# Side-chain substitutions in a minibinder against a barstar domain protein

The target was a barstar (barnase inhibitor) domain-containing protein from Gammaproteobacteria, possibly a single domain of it, and the binder was a 63-residue minibinder.

Target sequence: MSTAASQPAAITWWPRGQLDQPAIALDAGNKLNKSTLLRALSESFRFPDYFGGNWDAAYDLLLDEVDQLTAPALWRFSIDGAAEVDKADLADWIQLMADLCAYAESREHGLRVEIYSDAQVE

Starting design: PPPRSASRRNARGRYTYRDIAERFEKFRIAWNRARRRGASDADLLGLIDNRLGFLEAVLRAPQ

This is the structural model for those sequences.
């Protein structure tokens, strides 16, 4: 069961216990919110110093990442089960990922997103 | 695994004309998405500020 409205097939949720490769943690300090989500993206994708921490700027920067793909990519994320989750912020992040997956498909790039979560998201 | 994000500049630290042109095309896509999702004026200004940062980086790149 997704934690937001309908998600594309390219986004898959797995139990945290199945995580056996590095993943980008979406939570920090026992919280998941807009700040932690944007920081996870900016640090992992090495956004430039002028990035001001906003969803639309993040999307803009991630379009470039998708266009530079030379092979199918799997972007792997995790959520600690103890984290206090802002559901609206998580929904915005999921929509961002969904829009990126749709963009990738339109450019014939293979992009999948996996989310490993111990959160109660049934 | 972290994505590959460092390739926006060539090995000499310059932006090619193609790099700049491709980034302009993506701005329109990002702008249209922001408008479709109902982004606030503050969100749109933040997107513009990000693009001004990119243009400034282009202007400061080595010749």
């Amino acid at each position: 069961m997704s934690t937001a409205a309908s998600q594309p097939a390219a986004i898959t949720w797995w139990p945290r216990g199945q995580l056996d490769q590095p993943a980008i943690a979406l939570d920090a300090g026992n919280k998941l919110n807009k700040s932690t989500l944007l920081r996870a993206l900016s640090e992992s994708f090495r956004f430039p110093d002028y990035f001001g921490g906003n969803w639309d700027a993040a999307y803009d920067l991630l379009l470039d990442e998708v266009d530079q793909l030379t092979a199918p990519a799997l972007w792997r994320f995790s959520i600690d089960g103890a984290a206090e989750v802002d559901k609206a912020d998580l929904a915005d992040w999921i929509q961002l990922m969904a829009d990126l997956c749709a963009y990738a498909e339109s450019r014939e790039h293979g992009l999948r997103v996996e989310i490993y979560s111990d959160a109660q998201v049934e | 695994p972290p994505p590959r994000s460092a390739s926006r500049r060539n090995a000499r630290g310059r932006y090619t004309y193609r790099d700049i042109a491709e980034r302009f095309e993506k701005f329109r896509i990002a702008w249209n998405r922001a408008r479709r999702r109902g982004a606030s004026d503050a969100d749109l200004l933040g997107l513009i500020d990000n693009r001004l940062g990119f243009l400034e980086a282009v202007l400061r790149a080595p010749q």

Every structure and binding effect described here was computed, not measured.

The starting design laid two helices against an acidic, largely helical surface. From the first, Lys26 formed salt bridges with the target's Asp64 and Asp67, Arg33 with its Asp56 and Asp99, and Arg37 with its Asp56, while Ile29, Ala30 and Ala34 supplied nonpolar contacts. From the second, Leu47 rested on target Asp56 and Asp60, and Asn50 and Phe54 met target Tyr50. Arg8, in the binder's N-terminal loop, paired with target Asp64 and Glu65.

Each mutant was made from the best design so far and compared with it. Below, residues belong to the binder unless marked as the target's.

## Pro1Met, Pro3Met, Arg8His and Arg33Ile

According to the prediction, these substitutions made the binder worse at holding the target. Met1 found no stable partner, while Met3 settled against target Ile24, Phe45 and Trp75. His8 and Ile33 touched target Pro48 and Tyr59, respectively, but the arginines' salt bridges were gone, which probably outweighed the new hydrophobic contacts.

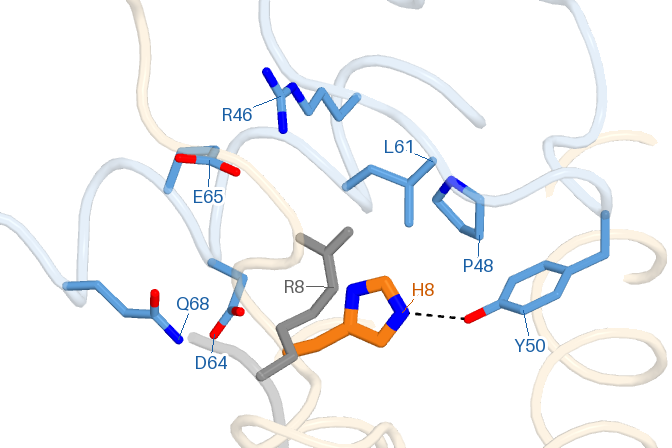
Arg8His near target Pro48, Asp64 and Glu65, with the old side chain gray, the new one orange and target residues blue. These views use one predicted model apiece and draw its polar contacts as dashes; the discussion ignores those that don't recur across predictions.

## Asp43His and Phe54Ile

The computed effect of this second-helix pair was a large reduction in binding. His43 replaced a like-charge approach to target Asp56 with a hydrogen bond, and Ile54 lay against target Tyr50 and Leu61. Although Arg8 and Lys26 lost some contact, these changes hardly explain so large a drop.

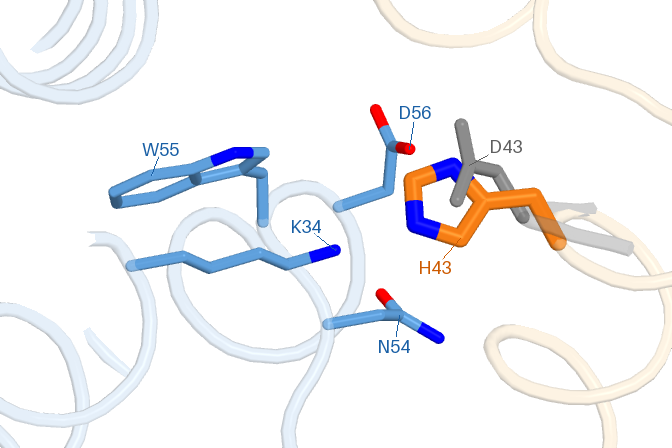
Asp43His beside target Asn54, Trp55 and Asp56.

## Arg37Val and Gly46Asn

This mutant's predicted affinity was lower. Asn46 gained a hydrogen bond to the backbone of target Gly52, but the short, neutral Val37 could not replace the salt bridge to target Asp56. Arg8 lost its bridges too, so weaker charge pairing is a plausible cause.

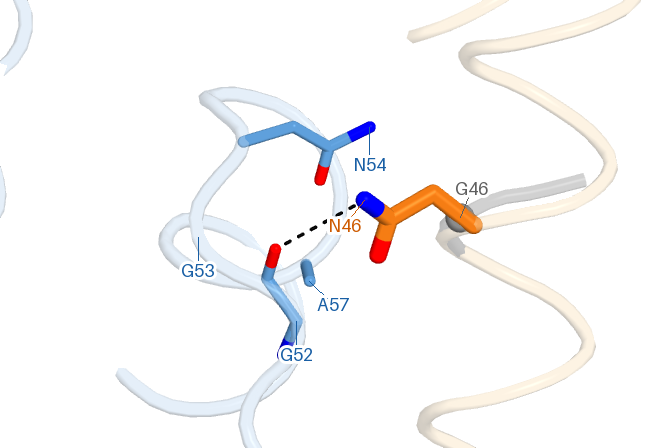
Gly46Asn beside target Gly52 and Asn54.

## Arg33Phe and Gly46Asn

In modelled binding, this pair was a large step backward. No reliable pose emerged, leaving the new contacts unknown. Phenylalanine cannot reproduce the bridges from Arg33 to target Asp56 and Asp99, though its effect was not separated from that of Asn46.

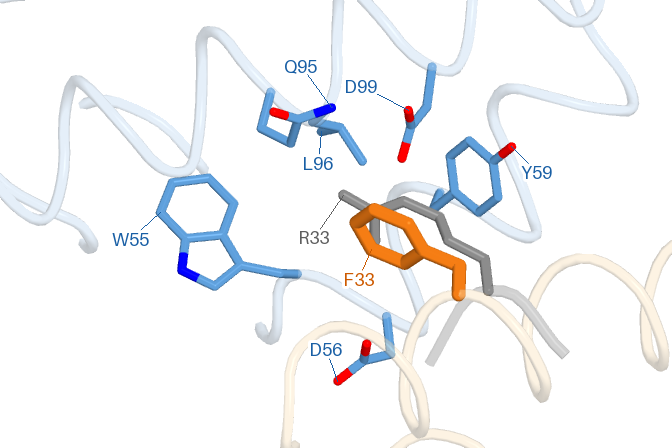
Arg33Phe with target Asp56, Tyr59 and Asp99.

## Ala34Ile

Ala34Ile likely meant much worse binding, by the prediction. Both side chains touched target Asp56 from the first helix, and only the bridge from Arg8 to target Glu65 disappeared. A branched side chain may be too bulky here, but the contacts do not establish that.

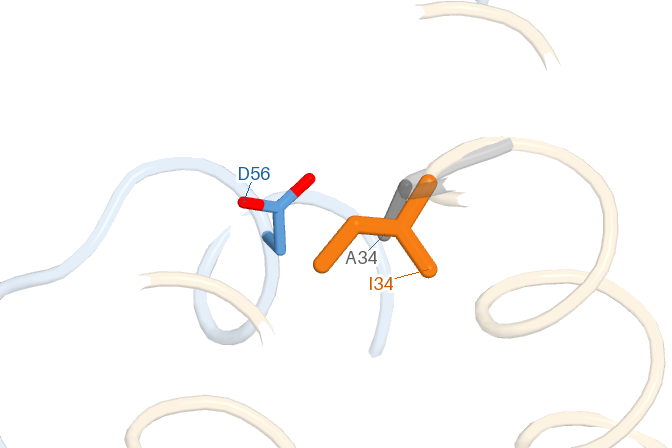
Ala34Ile beside target Asp56.

## Asn50Tyr and Leu59Arg

This mutant was predicted to associate with the target more readily, and both substitutions were carried forward. The binder's new Tyr50 kept a hydrogen bond to target Asp60 and extended its packing to target Phe51, Asp60 and Leu61. Arg23 also gained a bridge to target Asp60. Since Arg59 made no lasting contact, fuller packing at position 50 is the likelier explanation, although neither change was tested alone.

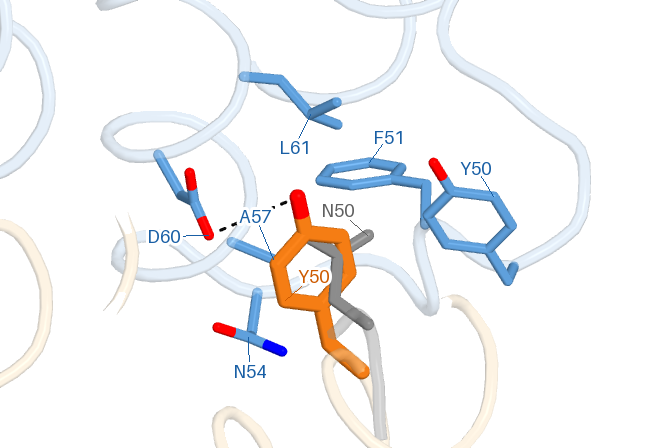
Asn50Tyr among target Tyr50, Phe51, Asp60 and Leu61.

## Tyr15Phe, Arg23Gly, Lys26Arg and Arg33Ser

The prediction had this mutant holding the target far less well. Arg26 preserved the lysine's salt bridges, and position 15 had only grazed the target anyway. Gly23 and Ser33, however, gave up bridges to target Asp56, Asp60, Asp64 and Asp99, probably the main cost. Glycine may also have loosened the helix.

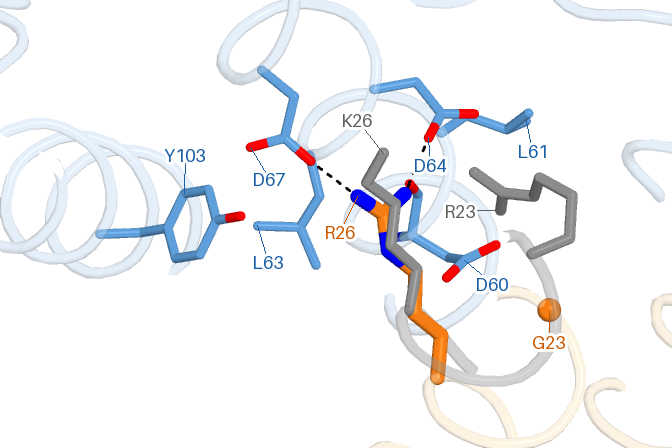
Lys26Arg and Arg23Gly near target Asp60, Asp64 and Asp67.

## Arg23His and Tyr50Trp

The modelled effect of these substitutions was a steep fall in binding. Trp50 retained most of the tyrosine's contacts, exchanging target Phe51 for target Pro48, while His23 lost the bridges to target Asp60 and Asp64. The missing charge, the larger ring or both could be responsible.

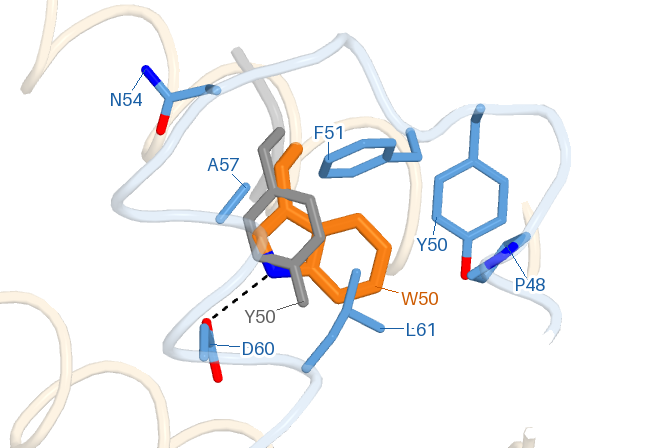
Tyr50Trp among target Pro48, Tyr50, Phe51 and Asp60.

## Leu47Ser

Computed affinity was lower with Leu47Ser. The serine, on the second helix, hydrogen-bonded to target Asp56, and Arg51 paired with that aspartate while Arg33 and Arg37 let go of it. A new polar contact can apparently cost more than it adds by disturbing its neighbors.

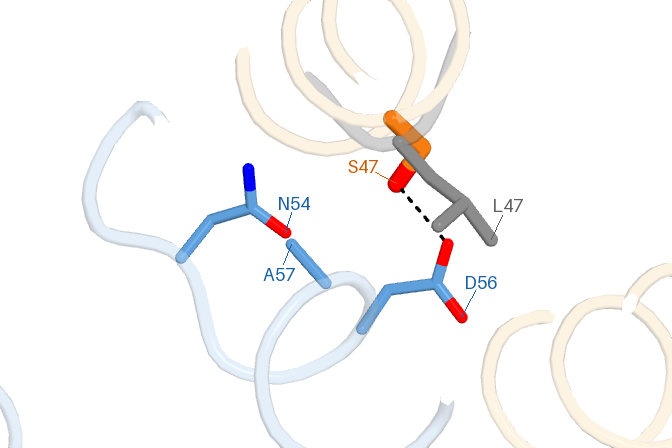
Leu47Ser beside target Asn54, Asp56 and Ala57.

## Phe54Trp

For predicted binding, Phe54Trp was neither a clear gain nor a clear loss, and it was not kept. Either ring leaned on target Tyr50, and the larger one found no additional partner.

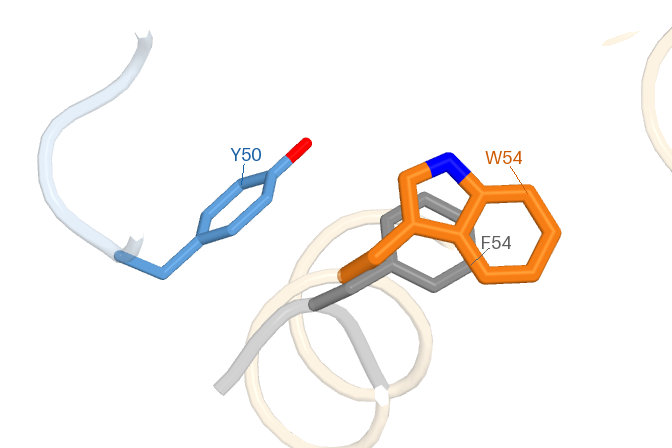
Phe54Trp against target Tyr50.

## Pro1Gln and Ala30Leu

In short, this pair was expected to bind worse. Gln1 only brushed the target. Leu30 touched target Asp56 and Asp60, whereas alanine had touched target Tyr59 and Asp60. Nearby, Lys26 and Ile29 lost contact with target Leu63, and Lys26 its bridge to target Asp67, suggesting that the extra bulk displaced the first helix.

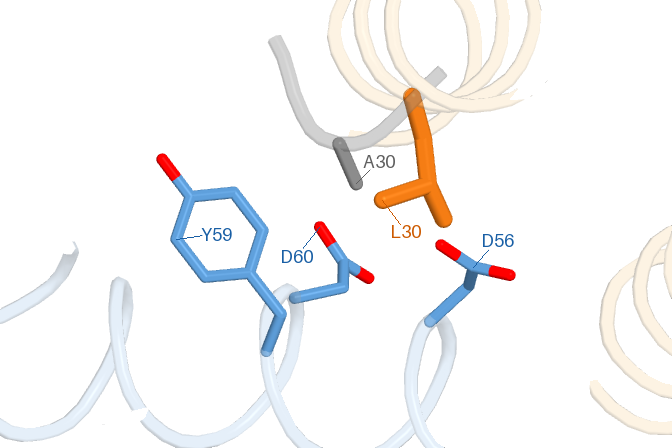
Ala30Leu near target Asp56, Tyr59 and Asp60.

## Ile29Leu, Ala34Ser, Arg37Ser and Tyr50Ser

This mutant was modelled as associating far less readily, and it could not be placed on the target with confidence. Serines would lack both the charge of Arg37 and the broad packing surface of the binder's Tyr50, but no single substitution can be blamed.

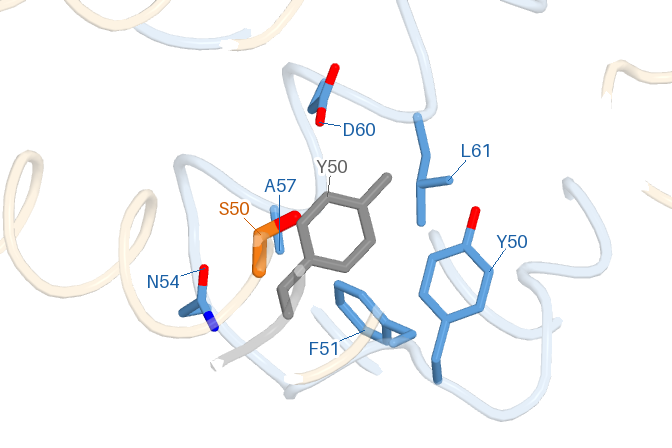
Tyr50Ser with target Tyr50, Phe51, Ala57 and Asp60.

## Tyr50Gln

According to the prediction, Tyr50Gln improved the binder's hold, and this mutant became the best design so far. Glutamine still lay against target Tyr50, Phe51, Ala57 and Leu61 and hydrogen-bonded to target Asp60. It added hydrogen bonds to the backbone of target Gly52 and Ala57. Its flexible amide, with a longer reach than asparagine's, seems to have satisfied polar groups that the ring had not.

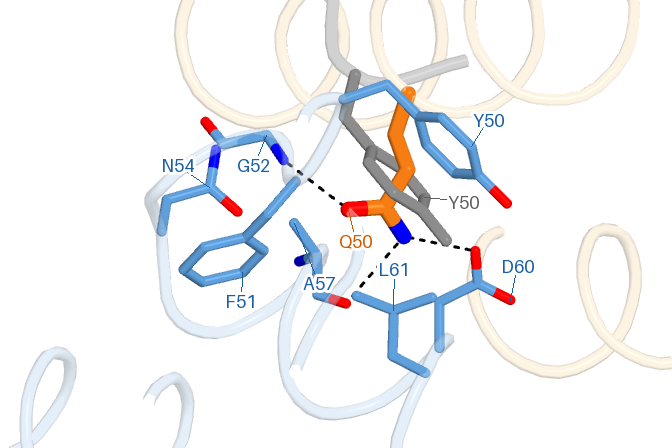
Tyr50Gln among target Phe51, Gly52, Ala57 and Asp60.

## Ser7Ala

The computed effect of Ser7Ala was about neutral, so serine stayed. This loop position, previously without a stable contact, made backbone hydrogen bonds to target Tyr50 and Asp64. Ordering a flexible loop may have cost as much as those bonds returned.

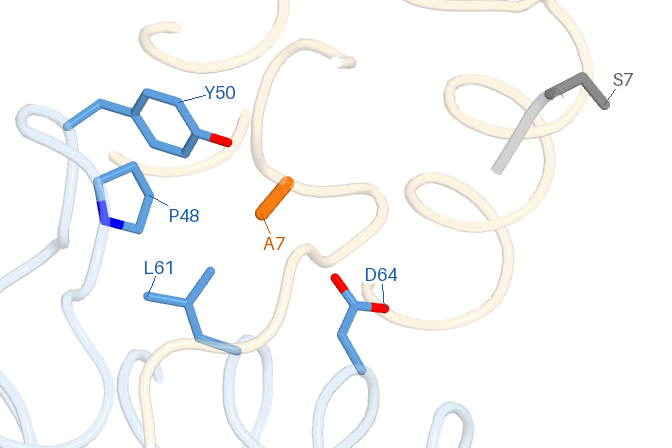
Ser7Ala near target Tyr50 and Asp64, with the old binder laid onto the new pose.

## Ile29Ser and Ala30Val

Predicted affinity dropped with this first-helix pair. Val30 kept alanine's partners, but Ser29 lost isoleucine's contact with target Leu63, and Arg23 its bridge to target Asp60. Lost hydrophobic packing or crowding by valine may have outweighed the bridges gained by Arg8 and Arg51.

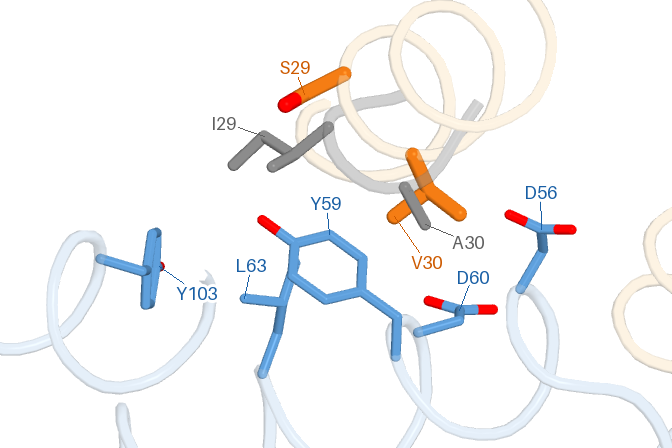
Ala30Val and Ile29Ser near target Tyr59, Asp60 and Leu63.

## Ser7Ala, Arg9Pro, Lys26Arg and Asp49Arg

In terms of modelled binding, this set was an improvement, and all four substitutions were kept. Ala7 repeated its backbone hydrogen bonds and touched target Pro48, while Arg8 gained hydrogen bonds to the backbone of target Phe45 and Arg46. Arg26 kept lysine's partners. Pro9 and Arg49 made no lasting contact, but proline may have stiffened the loop, and the charge reversal may have suited the acidic target. Ser7Ala alone had been neutral, so the gain presumably needed at least one of the others.

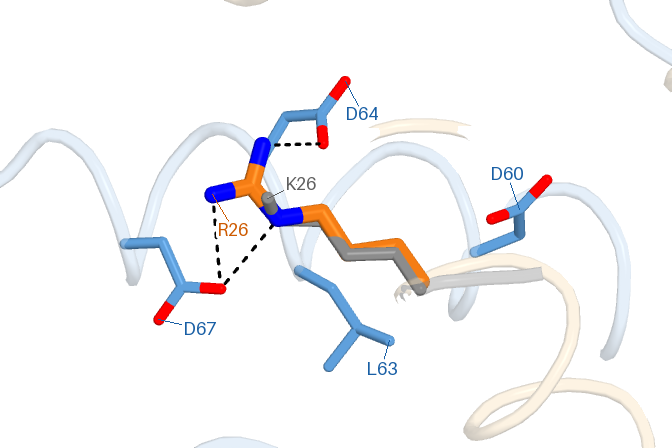
Lys26Arg beside target Leu63, Asp64 and Asp67.

## The resulting design

The best design overall carried Ser7Ala, Arg9Pro, Lys26Arg, Asp49Arg, Asn50Gln and Leu59Arg. It was predicted to bind far better than the start, with a confidently modelled interface.

Final sequence: PPPRSAARPNARGRYTYRDIAERFERFRIAWNRARRRGASDADLLGLIRQRLGFLEAVRRAPQ

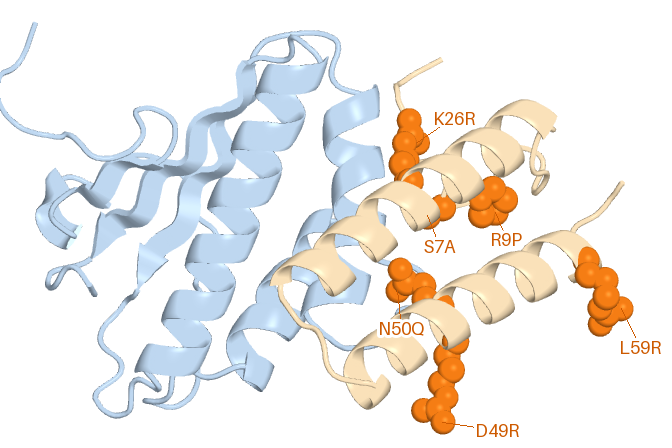
The final complex, with the target pale blue, the binder pale orange and side chains that differ from the start as orange spheres.

## What this target wants from a binder

The predictions favor positive side chains along the first helix, facing the target's aspartates: arginine at 23, 33 and 37, and arginine or lysine at 26. Between them, they favor hydrophobic isoleucine at 29 and small alanines at 30 and 34. On the second helix, they favor leucine at 47, an aromatic ring at 54 and glutamine at 50, which combines packing with hydrogen bonds to the target's backbone. Arg8 adds a hold from the loop.

The clearest things to avoid are isoleucine at 34 and serine at 47, each of which lowered predicted binding alone. Every mutant that removed an interface arginine or enlarged Ala30 also fared worse, although those changes always came with others.